# Shaping a minibinder for a universal stress protein

A helical methionine, its side chain flexible and hydrophobic, lies amid this site on a universal stress protein from Sphaerotilaceae. The binder is a 94-residue minibinder. All structures and binding outcomes here come from computation, not measurement.

Target: MYRNILVPLDGSETALRGLREALRLAEHRPSTLHLLHVLADYPLMVEMSRGVDFEVSRQRLRQHGAQVLAVGERLAAQAGIECRSTVCEAQGQRVADLIVAEARQQHCGLIVIGSHGRRGVGHALLGSDAELVARLAPMPVLLVKGASDSGHAE

Starting binder: QEDRAHVRNESVVDGKTEVKEWEMPASLVPGGFNPRDSFKDRPNIRFDEEDNTWILDSSFGSVELRRLSDDEILVTIRFPALGIEYFPTFRRVQ

Modelled complex:
């Protein structure tokens, strides 16, 4: 069904749950996973703190993003599933806007995104990006929740 | 001719703290000491009215800009996965 599947990755266990579900959906199918890592809006971070030298931070952020994608690429390769990776820097856009834009650009028929599932005080502590993606996306979105989505304490 | 600002930045990198100070034109201070007008149309910045703070969050870091007064801004920048923090304070030179 889904030829192209977008999977946002940020290095969290939550994002990895999304990736593992996307790998299961792609198993034994001619699907391609599009792995996306969104860097922060670095120009805006500079604007909010003008004069501070961020070059070390920028270098480390890029290295971190590359490591996040390398983990995803390794998992896809181990499953025999084709993937492509993209790093995207926000430039005034919300992370959710960039996720939806990449899914459209790559002609993805599905976005699979991990959702924070731990509940505090009786409601979900969901990542705002995942919820916003689900609201904005013109294609199906699969929110992948953890075992503790039902409010189970840990 | 142009108003000046004093900047004091504390940077913490790999647990090691460094402090630097300098001056800059007040117009180049974040938000020009008027972050409400400067950041009002930025969809990825949220405003915390209780703390008078503008916040840019992401999965790997955050910037919080707090307006302490008409003449003083405190910024906190955190990258937890990188072990890096910055705490610049901007104060208008009187």
């Amino acid at each position: 069904m889904y030829r192209n599947i977008l999977v946002p990755l940020d290095g969290s266990e939550t994002a990895l749950r999304g990736l593992r579900e996307a790998l299961r959906l792609a198993e034994h199918r001619p699907s391609t996973l599009h792995l996306l890592h969104v860097l922060a809006d670095y120009p805006l971070m500079v604007e909010m703190s003008r004069g501070v030298d961020f070059e070390v931070s920028r270098q480390r952020l890029r290295q971190h993003g590359a490591q996040v994608l390398a983990v995803g690429e390794r998992l896809a390769a181990q499953a025999g599933i084709e993937c492509r990776s993209t790093v995207c820097e926000a430039q005034g856009q919300r992370v959710a806007d960039l996720i939806v834009a990449e899914a459209r650009q790559q002609h993805c028929g599905l976005i699979v995104i991990g959702s924070h599932g731990r509940r505090g005080v009786g409601h979900a502590l969901l990542g705002s990006d995942a919820e916003l993606v689900a609201r904005l996306a013109p294609m199906p979105v699969l929110l992948v929740k953890g075992a503790s989505d039902s409010g189970h304490a840990e | 001719q142009e108003d000046r600002a004093h900047v004091r930045n504390e940077s913490v990198v790999d647990g090691k703290t460094e402090v630097k100070e300098w001056e800059m034109p007040a117009s180049l201070v974040p938000g020009g000491f008027n972050p409400r007008d400067s950041f009002k149309d930025r969809p990825n910045i949220r405003f915390d009215e209780e703390d008078n703070t503008w916040i840019l969050d992401s999965s790997f870091g955050s910037v919080e800009l707090r307006r302490l007064s008409d003449d003083e801004i405190l910024v906190t920048i955190r990258f937890p996965a990188l072990g890096i923090e910055y705490f610049p304070t901007f104060r208008r030179v009187q």

Each design mutates the baseline, the best binder so far, and replaces it only where stated.

## Phe39Ser

Does Phe39Ser enhance binding to the target?

Result: No, it reduces predicted binding. Phe39, in the binder's helix, rests against target Glu47 and Met48. Serine, apparently too short, makes no lasting contact, and binder Ile45 also loses Met48.

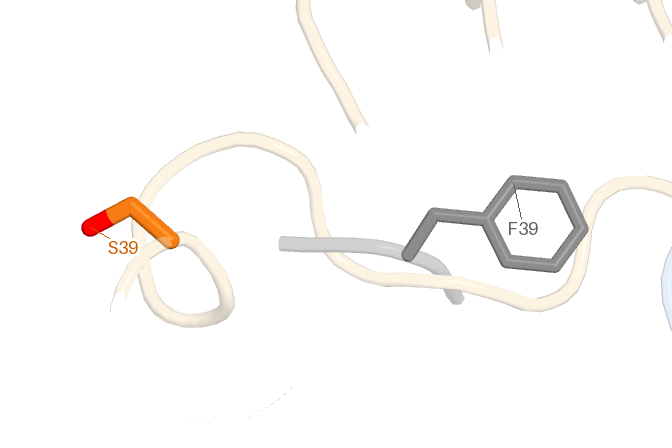
Phe39Ser, with the old binder overlaid on the new pose, has no target residue near enough to draw; close-ups show old side chains gray, new ones orange and target residues blue. The close-ups each come from a single predicted structure, whose polar contacts are dashed; the text goes by what most predictions agree on, which may be fewer bonds.

## Leu28Asp

Does the Leu28Asp variant bind more tightly than the baseline?

Result: No, predicted binding is essentially unchanged. This loop position trades contact with target Arg50 for a backbone hydrogen bond to it. Despite the opposite charges, no salt bridge appears.

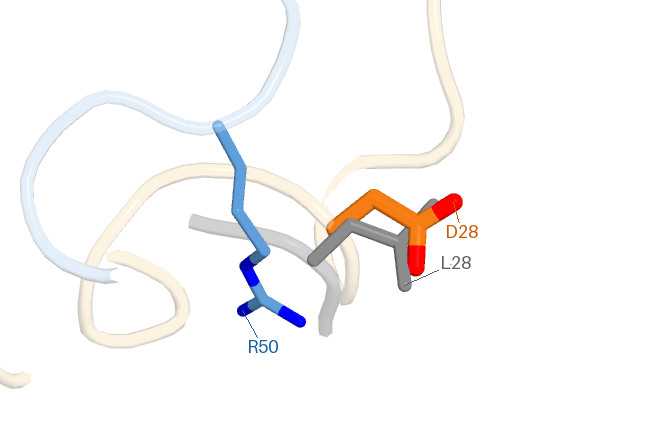
Leu28Asp beside target Arg50.

## Phe90Tyr

Does Phe90Tyr tend to improve or spoil binding?

Result: It tends to improve predicted binding, and becomes the baseline. On the binder's last strand, phenylalanine touches target Ser49. Tyrosine lies against both Ser49 and Arg50 and hydrogen-bonds to their backbone. Its added hydroxyl probably satisfies exposed polar groups in this target loop.

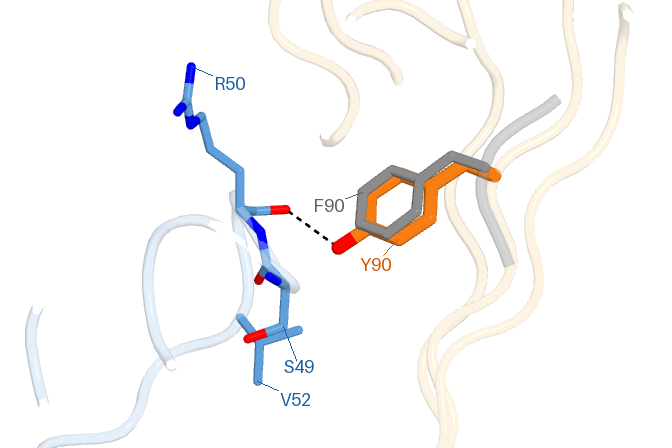
Phe90Tyr with target Ser49, Arg50 and Val52.

## Phe60Asn and Pro88Leu

Do Phe60Asn and Pro88Leu improve complementarity at the interface?

Result: Yes, modelled binding improves, and both enter the baseline. In a binder loop, Phe60 touches target Leu39, Ala40 and Leu61. Asparagine keeps Leu39 and hydrogen-bonds to target His37 and the backbone of Val38 and Ala40, plausibly because its amide both donates and accepts. On the last strand, Leu88 meets target Val52, as proline does. Neither mutation can be credited alone.

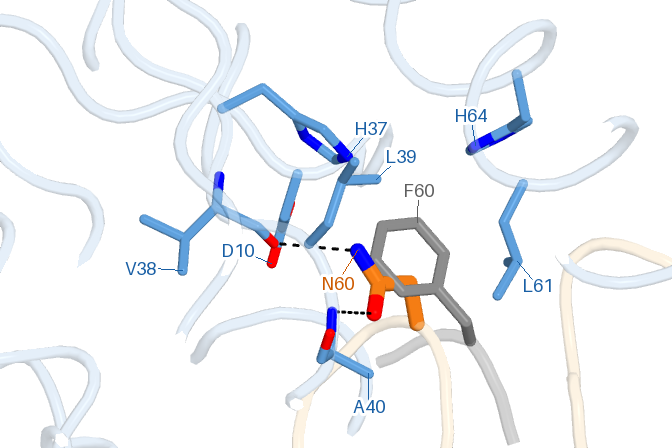
Phe60Asn near target His37, Val38, Leu39 and Ala40.

## Ile77Trp and Tyr90Glu

With Ile77Trp and Tyr90Glu, is the target held more tightly or more loosely?

Result: Far more loosely, the prediction says. Strand residue Ile77 touches target Ser49 and Phe54, and tryptophan adds Met45. Glu90 loses tyrosine's hydrogen bond to the target's Arg50 backbone. The pose shifts, and the salt bridge from binder Arg42 to target Glu47 breaks. Added bulk, the lost tyrosine or both could be responsible.

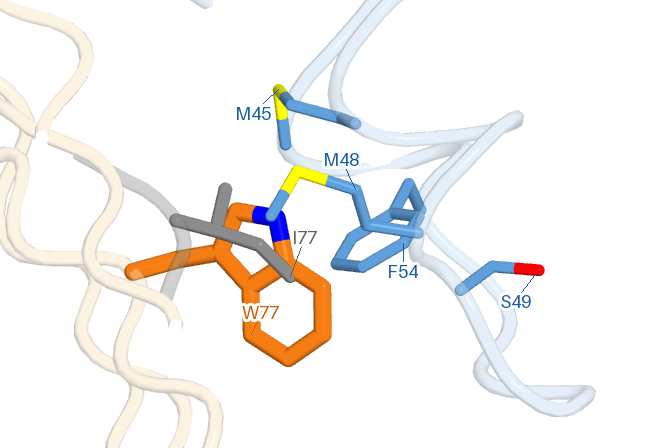
Ile77Trp among target Met45, Met48, Ser49 and Phe54.

## Leu82Arg

Does Leu82Arg enhance binding?

Result: No, it greatly reduces predicted binding. Leu82, in a loop, nestles against Arg60 and Leu61 on a target helix. The variant has no reliable pose, so its contacts are unknown, but a positive charge beside the target's arginine may be unwelcome.

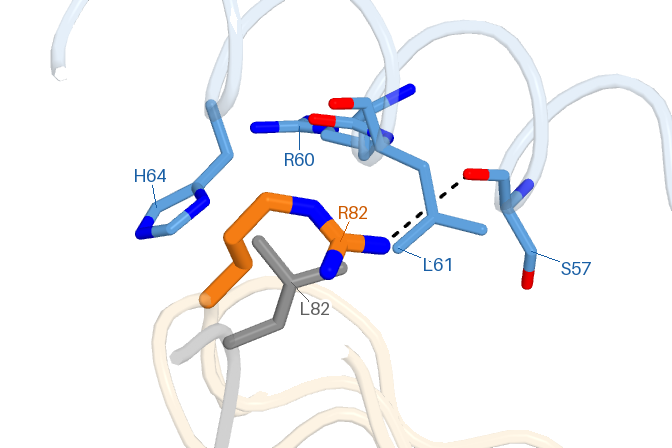
Leu82Arg with target Ser57, Arg60, Leu61 and His64.

## Ser58Tyr and Asn60Asp

Does the variant with Ser58Tyr and Asn60Asp bind more tightly than the baseline?

Result: No; predicted binding is weaker. Strand residue Ser58 only grazes target Ala40, whereas tyrosine settles against it. Asp60 touches target Leu61 but loses asparagine's hydrogen bonds to His37, Val38 and Ala40. Aspartate's side chain cannot donate such bonds, a plausible cause, though the tyrosine may contribute.

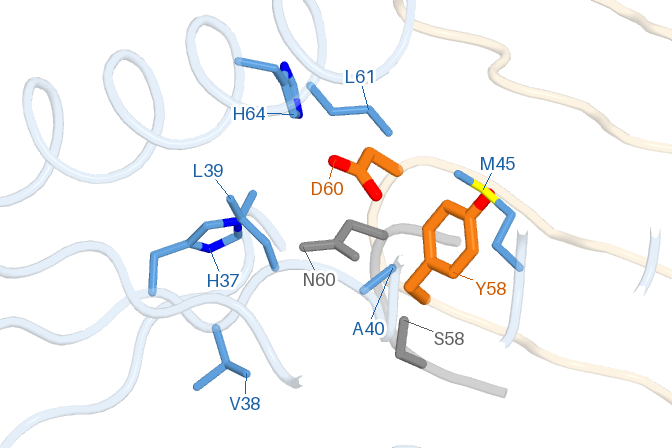
Ser58Tyr and Asn60Asp near target His37, Val38, Ala40 and Leu61.

## Tyr86Trp

Does Tyr86Trp tend to help or harm binding?

Result: It tends to help, by prediction, and joins the baseline. Both rings, on the last strand, cover target Val52 and Phe54. Tryptophan gives up a hydrogen bond to target Ser57, while binder Leu82 gains contact with that serine and binder Met24 with target Arg50. The broader ring probably suits this hydrophobic patch better.

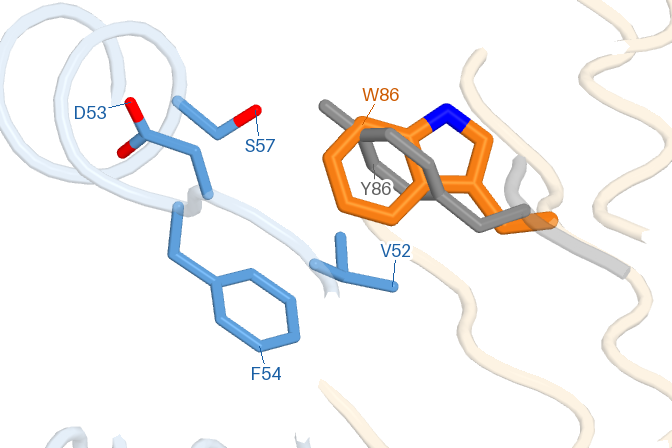
Tyr86Trp with target Val52, Phe54 and Ser57.

## Phe39Ile

Does Phe39Ile improve complementarity with the target?

Result: No, computed binding worsens sharply. Phenylalanine here spans target Leu44, Glu47 and Met48. Isoleucine holds none steadily, and binder Ile45 again loses Met48. Taken with serine, this suggests that the position needs the ring's reach as well as hydrophobicity.

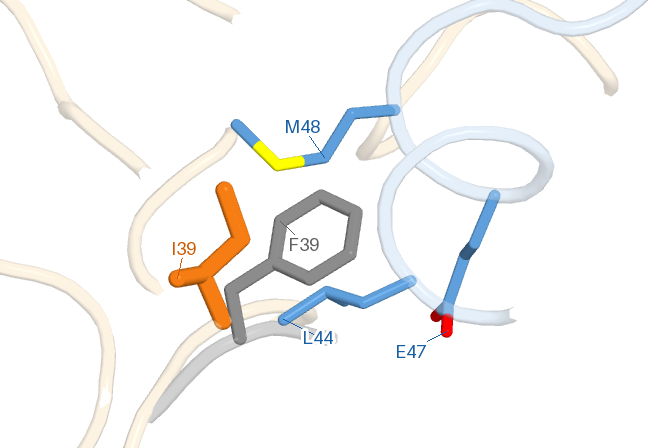
Phe39Ile facing target Leu44, Glu47 and Met48.

## Leu28Gln and Gly61Lys

Do Leu28Gln and Gly61Lys make binding tighter or looser?

Result: Much looser, as modelled. Leucine and glutamine at position 28 both merely brush target Arg50. Lys61, on a strand, presses on target Ala40, which glycine scarcely reaches, and neighbouring binder Asn60 loses its hydrogen bonds to target His37 and Val38. Lysine may disturb that local geometry, but its effect is not isolated.

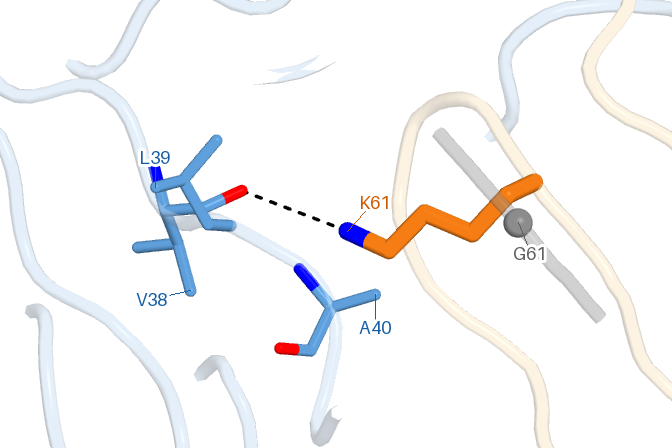
Gly61Lys beside target Val38, Leu39 and Ala40.

## Ile77Trp and Tyr90Phe

Do Ile77Trp and Tyr90Phe together enhance binding?

Result: No, they reduce predicted binding. Trp77 again adds target Met45 and now hydrogen-bonds to Ser49. Phe90 loses the bonds to the target's Ser49 and Arg50 backbone, and binder Asn60 lets go of target His37 and Val38. The earlier Phe90Tyr gain suggests that the missing hydroxyl matters; tryptophan's own effect remains uncertain.

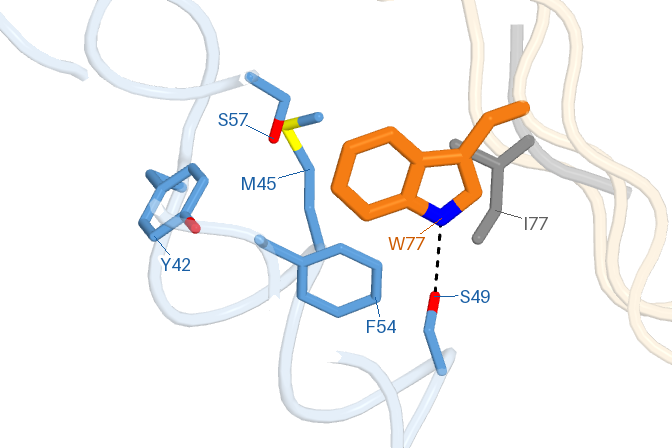
Ile77Trp near target Met45, Ser49 and Phe54.

## Trp86Leu

Does the Trp86Leu variant bind more tightly than the baseline?

Result: No; binding is expected to be weaker. Tryptophan covers target Val52 and Phe54, while leucine only skims Val52. The predicted preference for tryptophan over both tyrosine and leucine points to a need for broad aromatic surface.

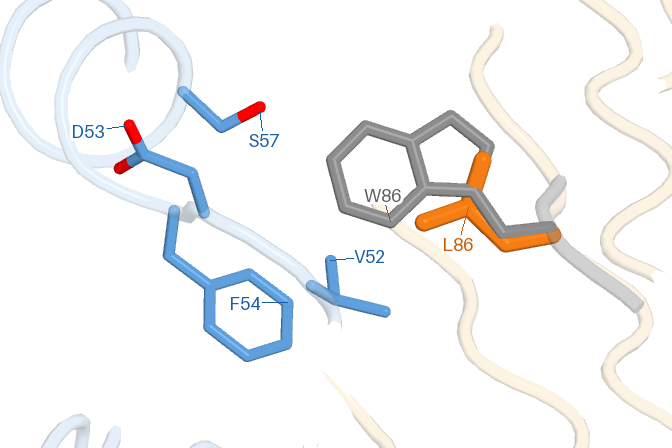
Trp86Leu with target Val52 and Phe54.

## Leu88Asn

Does Leu88Asn tend to improve or spoil binding?

Result: It tends to spoil predicted binding severely. Leucine sits against target Val52, but asparagine makes only glancing contact with Ser49, Arg50 and Val52. Binder Met24 also loses target Arg50. A polar amide is probably a poor partner for valine.

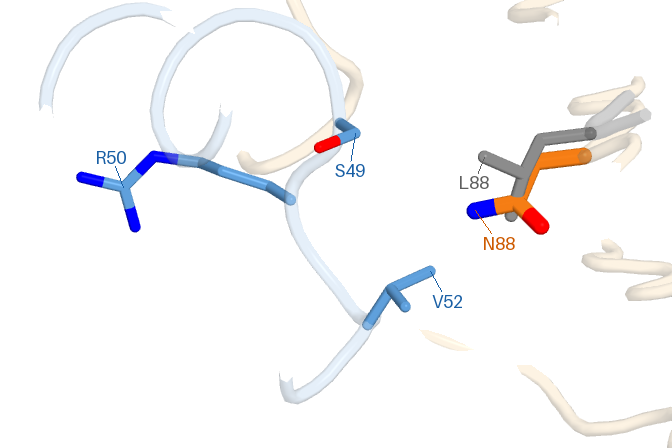
Leu88Asn near target Ser49, Arg50 and Val52.

## Asn60His and Leu65Val

Do Asn60His and Leu65Val improve the fit to the target?

Result: No, predicted binding worsens greatly. In the baseline, Asn60 hydrogen-bonds to target His37, Val38 and Ala40, and strand residue Leu65 touches target Met48. Histidine is bulkier and valine shorter, but with no dependable pose, contacts cannot tell which matters.

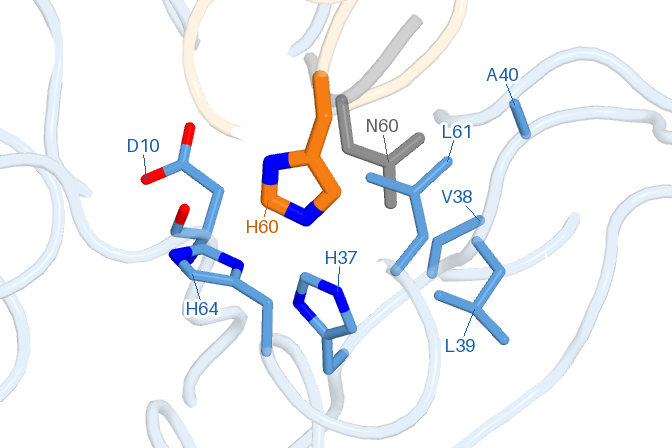
Asn60His, overlaid on the earlier design's pose, near target His37, Val38 and Ala40.

## Leu88Met

Does the Leu88Met variant bind more tightly or more loosely than the baseline?

Result: Far more loosely, according to the prediction. Both side chains touch target Val52, and binder Leu28 even gains target Arg50, so the contacts do not explain the drop. Leucine's branched shape may fit better than a flexible chain.

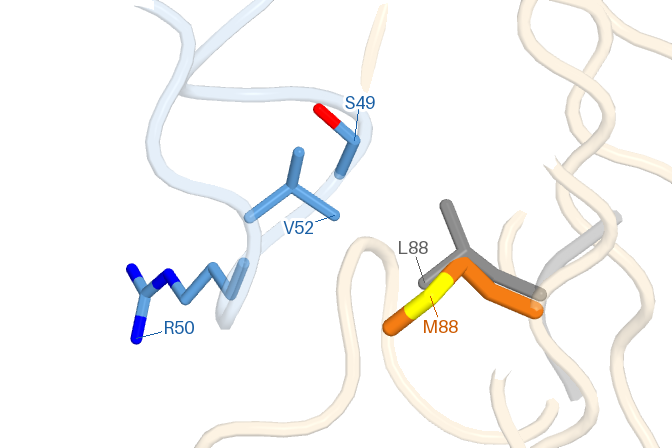
Leu88Met near target Ser49, Arg50 and Val52.

## Phe79Val

Does Phe79Val enhance binding?

Result: No, it reduces predicted binding drastically. From its strand, Phe79 reaches target Met45, Phe54, Ser57 and Leu61; valine hardly reaches even Leu61. Binder Leu56 also loses target Met48. Removing the ring probably hollows out the hydrophobic centre of the interface.

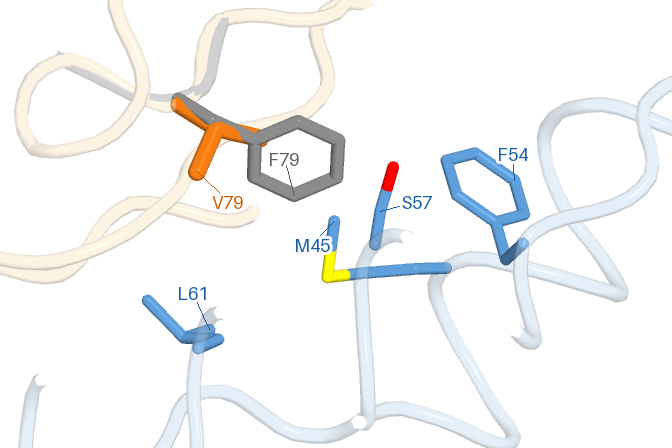
Phe79Val among target Met45, Phe54, Ser57 and Leu61.

## The resulting binder

The best design carries Phe60Asn, Tyr86Trp, Pro88Leu and Phe90Tyr. It is predicted to bind far better than the starting binder, with a confidently modelled interface.

Final binder: QEDRAHVRNESVVDGKTEVKEWEMPASLVPGGFNPRDSFKDRPNIRFDEEDNTWILDSSNGSVELRRLSDDEILVTIRFPALGIEWFLTYRRVQ

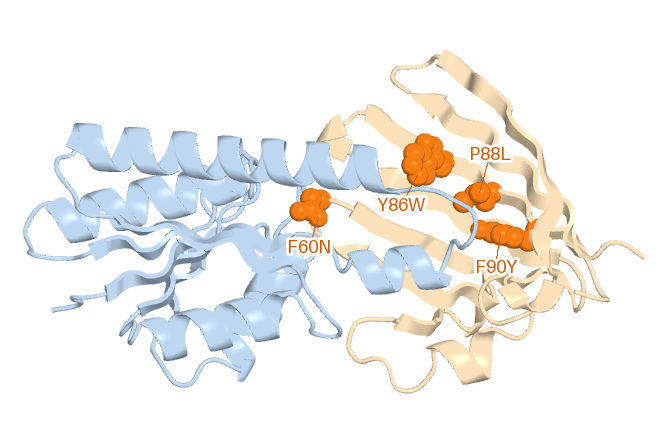
The final complex, with the target pale blue, the binder pale orange and side chains that differ from the start as orange spheres.

## What this target wants

The predictions favor large aromatic side chains over the target's hydrophobic surface: binder Phe39 against Leu44 and Met48, Phe79 against Met45, Phe54 and Leu61, and Trp86 over Val52 and Phe54. They favor leucine at binder position 88, beside target Val52, and at 82, beside target Arg60 and Leu61. Binder Ile45, Leu56, Val63 and Leu65 also surround target Met48, though none is tested alone.

Near the target's backbone, the predictions favor neutral hydrogen-bonding groups: binder Tyr90 for Ser49 and Arg50, and probably binder Asn60 for His37, Val38 and Ala40, although position 60 only changes alongside other mutations.

They argue against smaller side chains at binder positions 39, 79 and 86, arginine at 82, and asparagine or methionine at 88. Paired mutations also counsel caution with lysine at 61 and tryptophan at 77, whose extra contacts come in designs predicted to bind less well.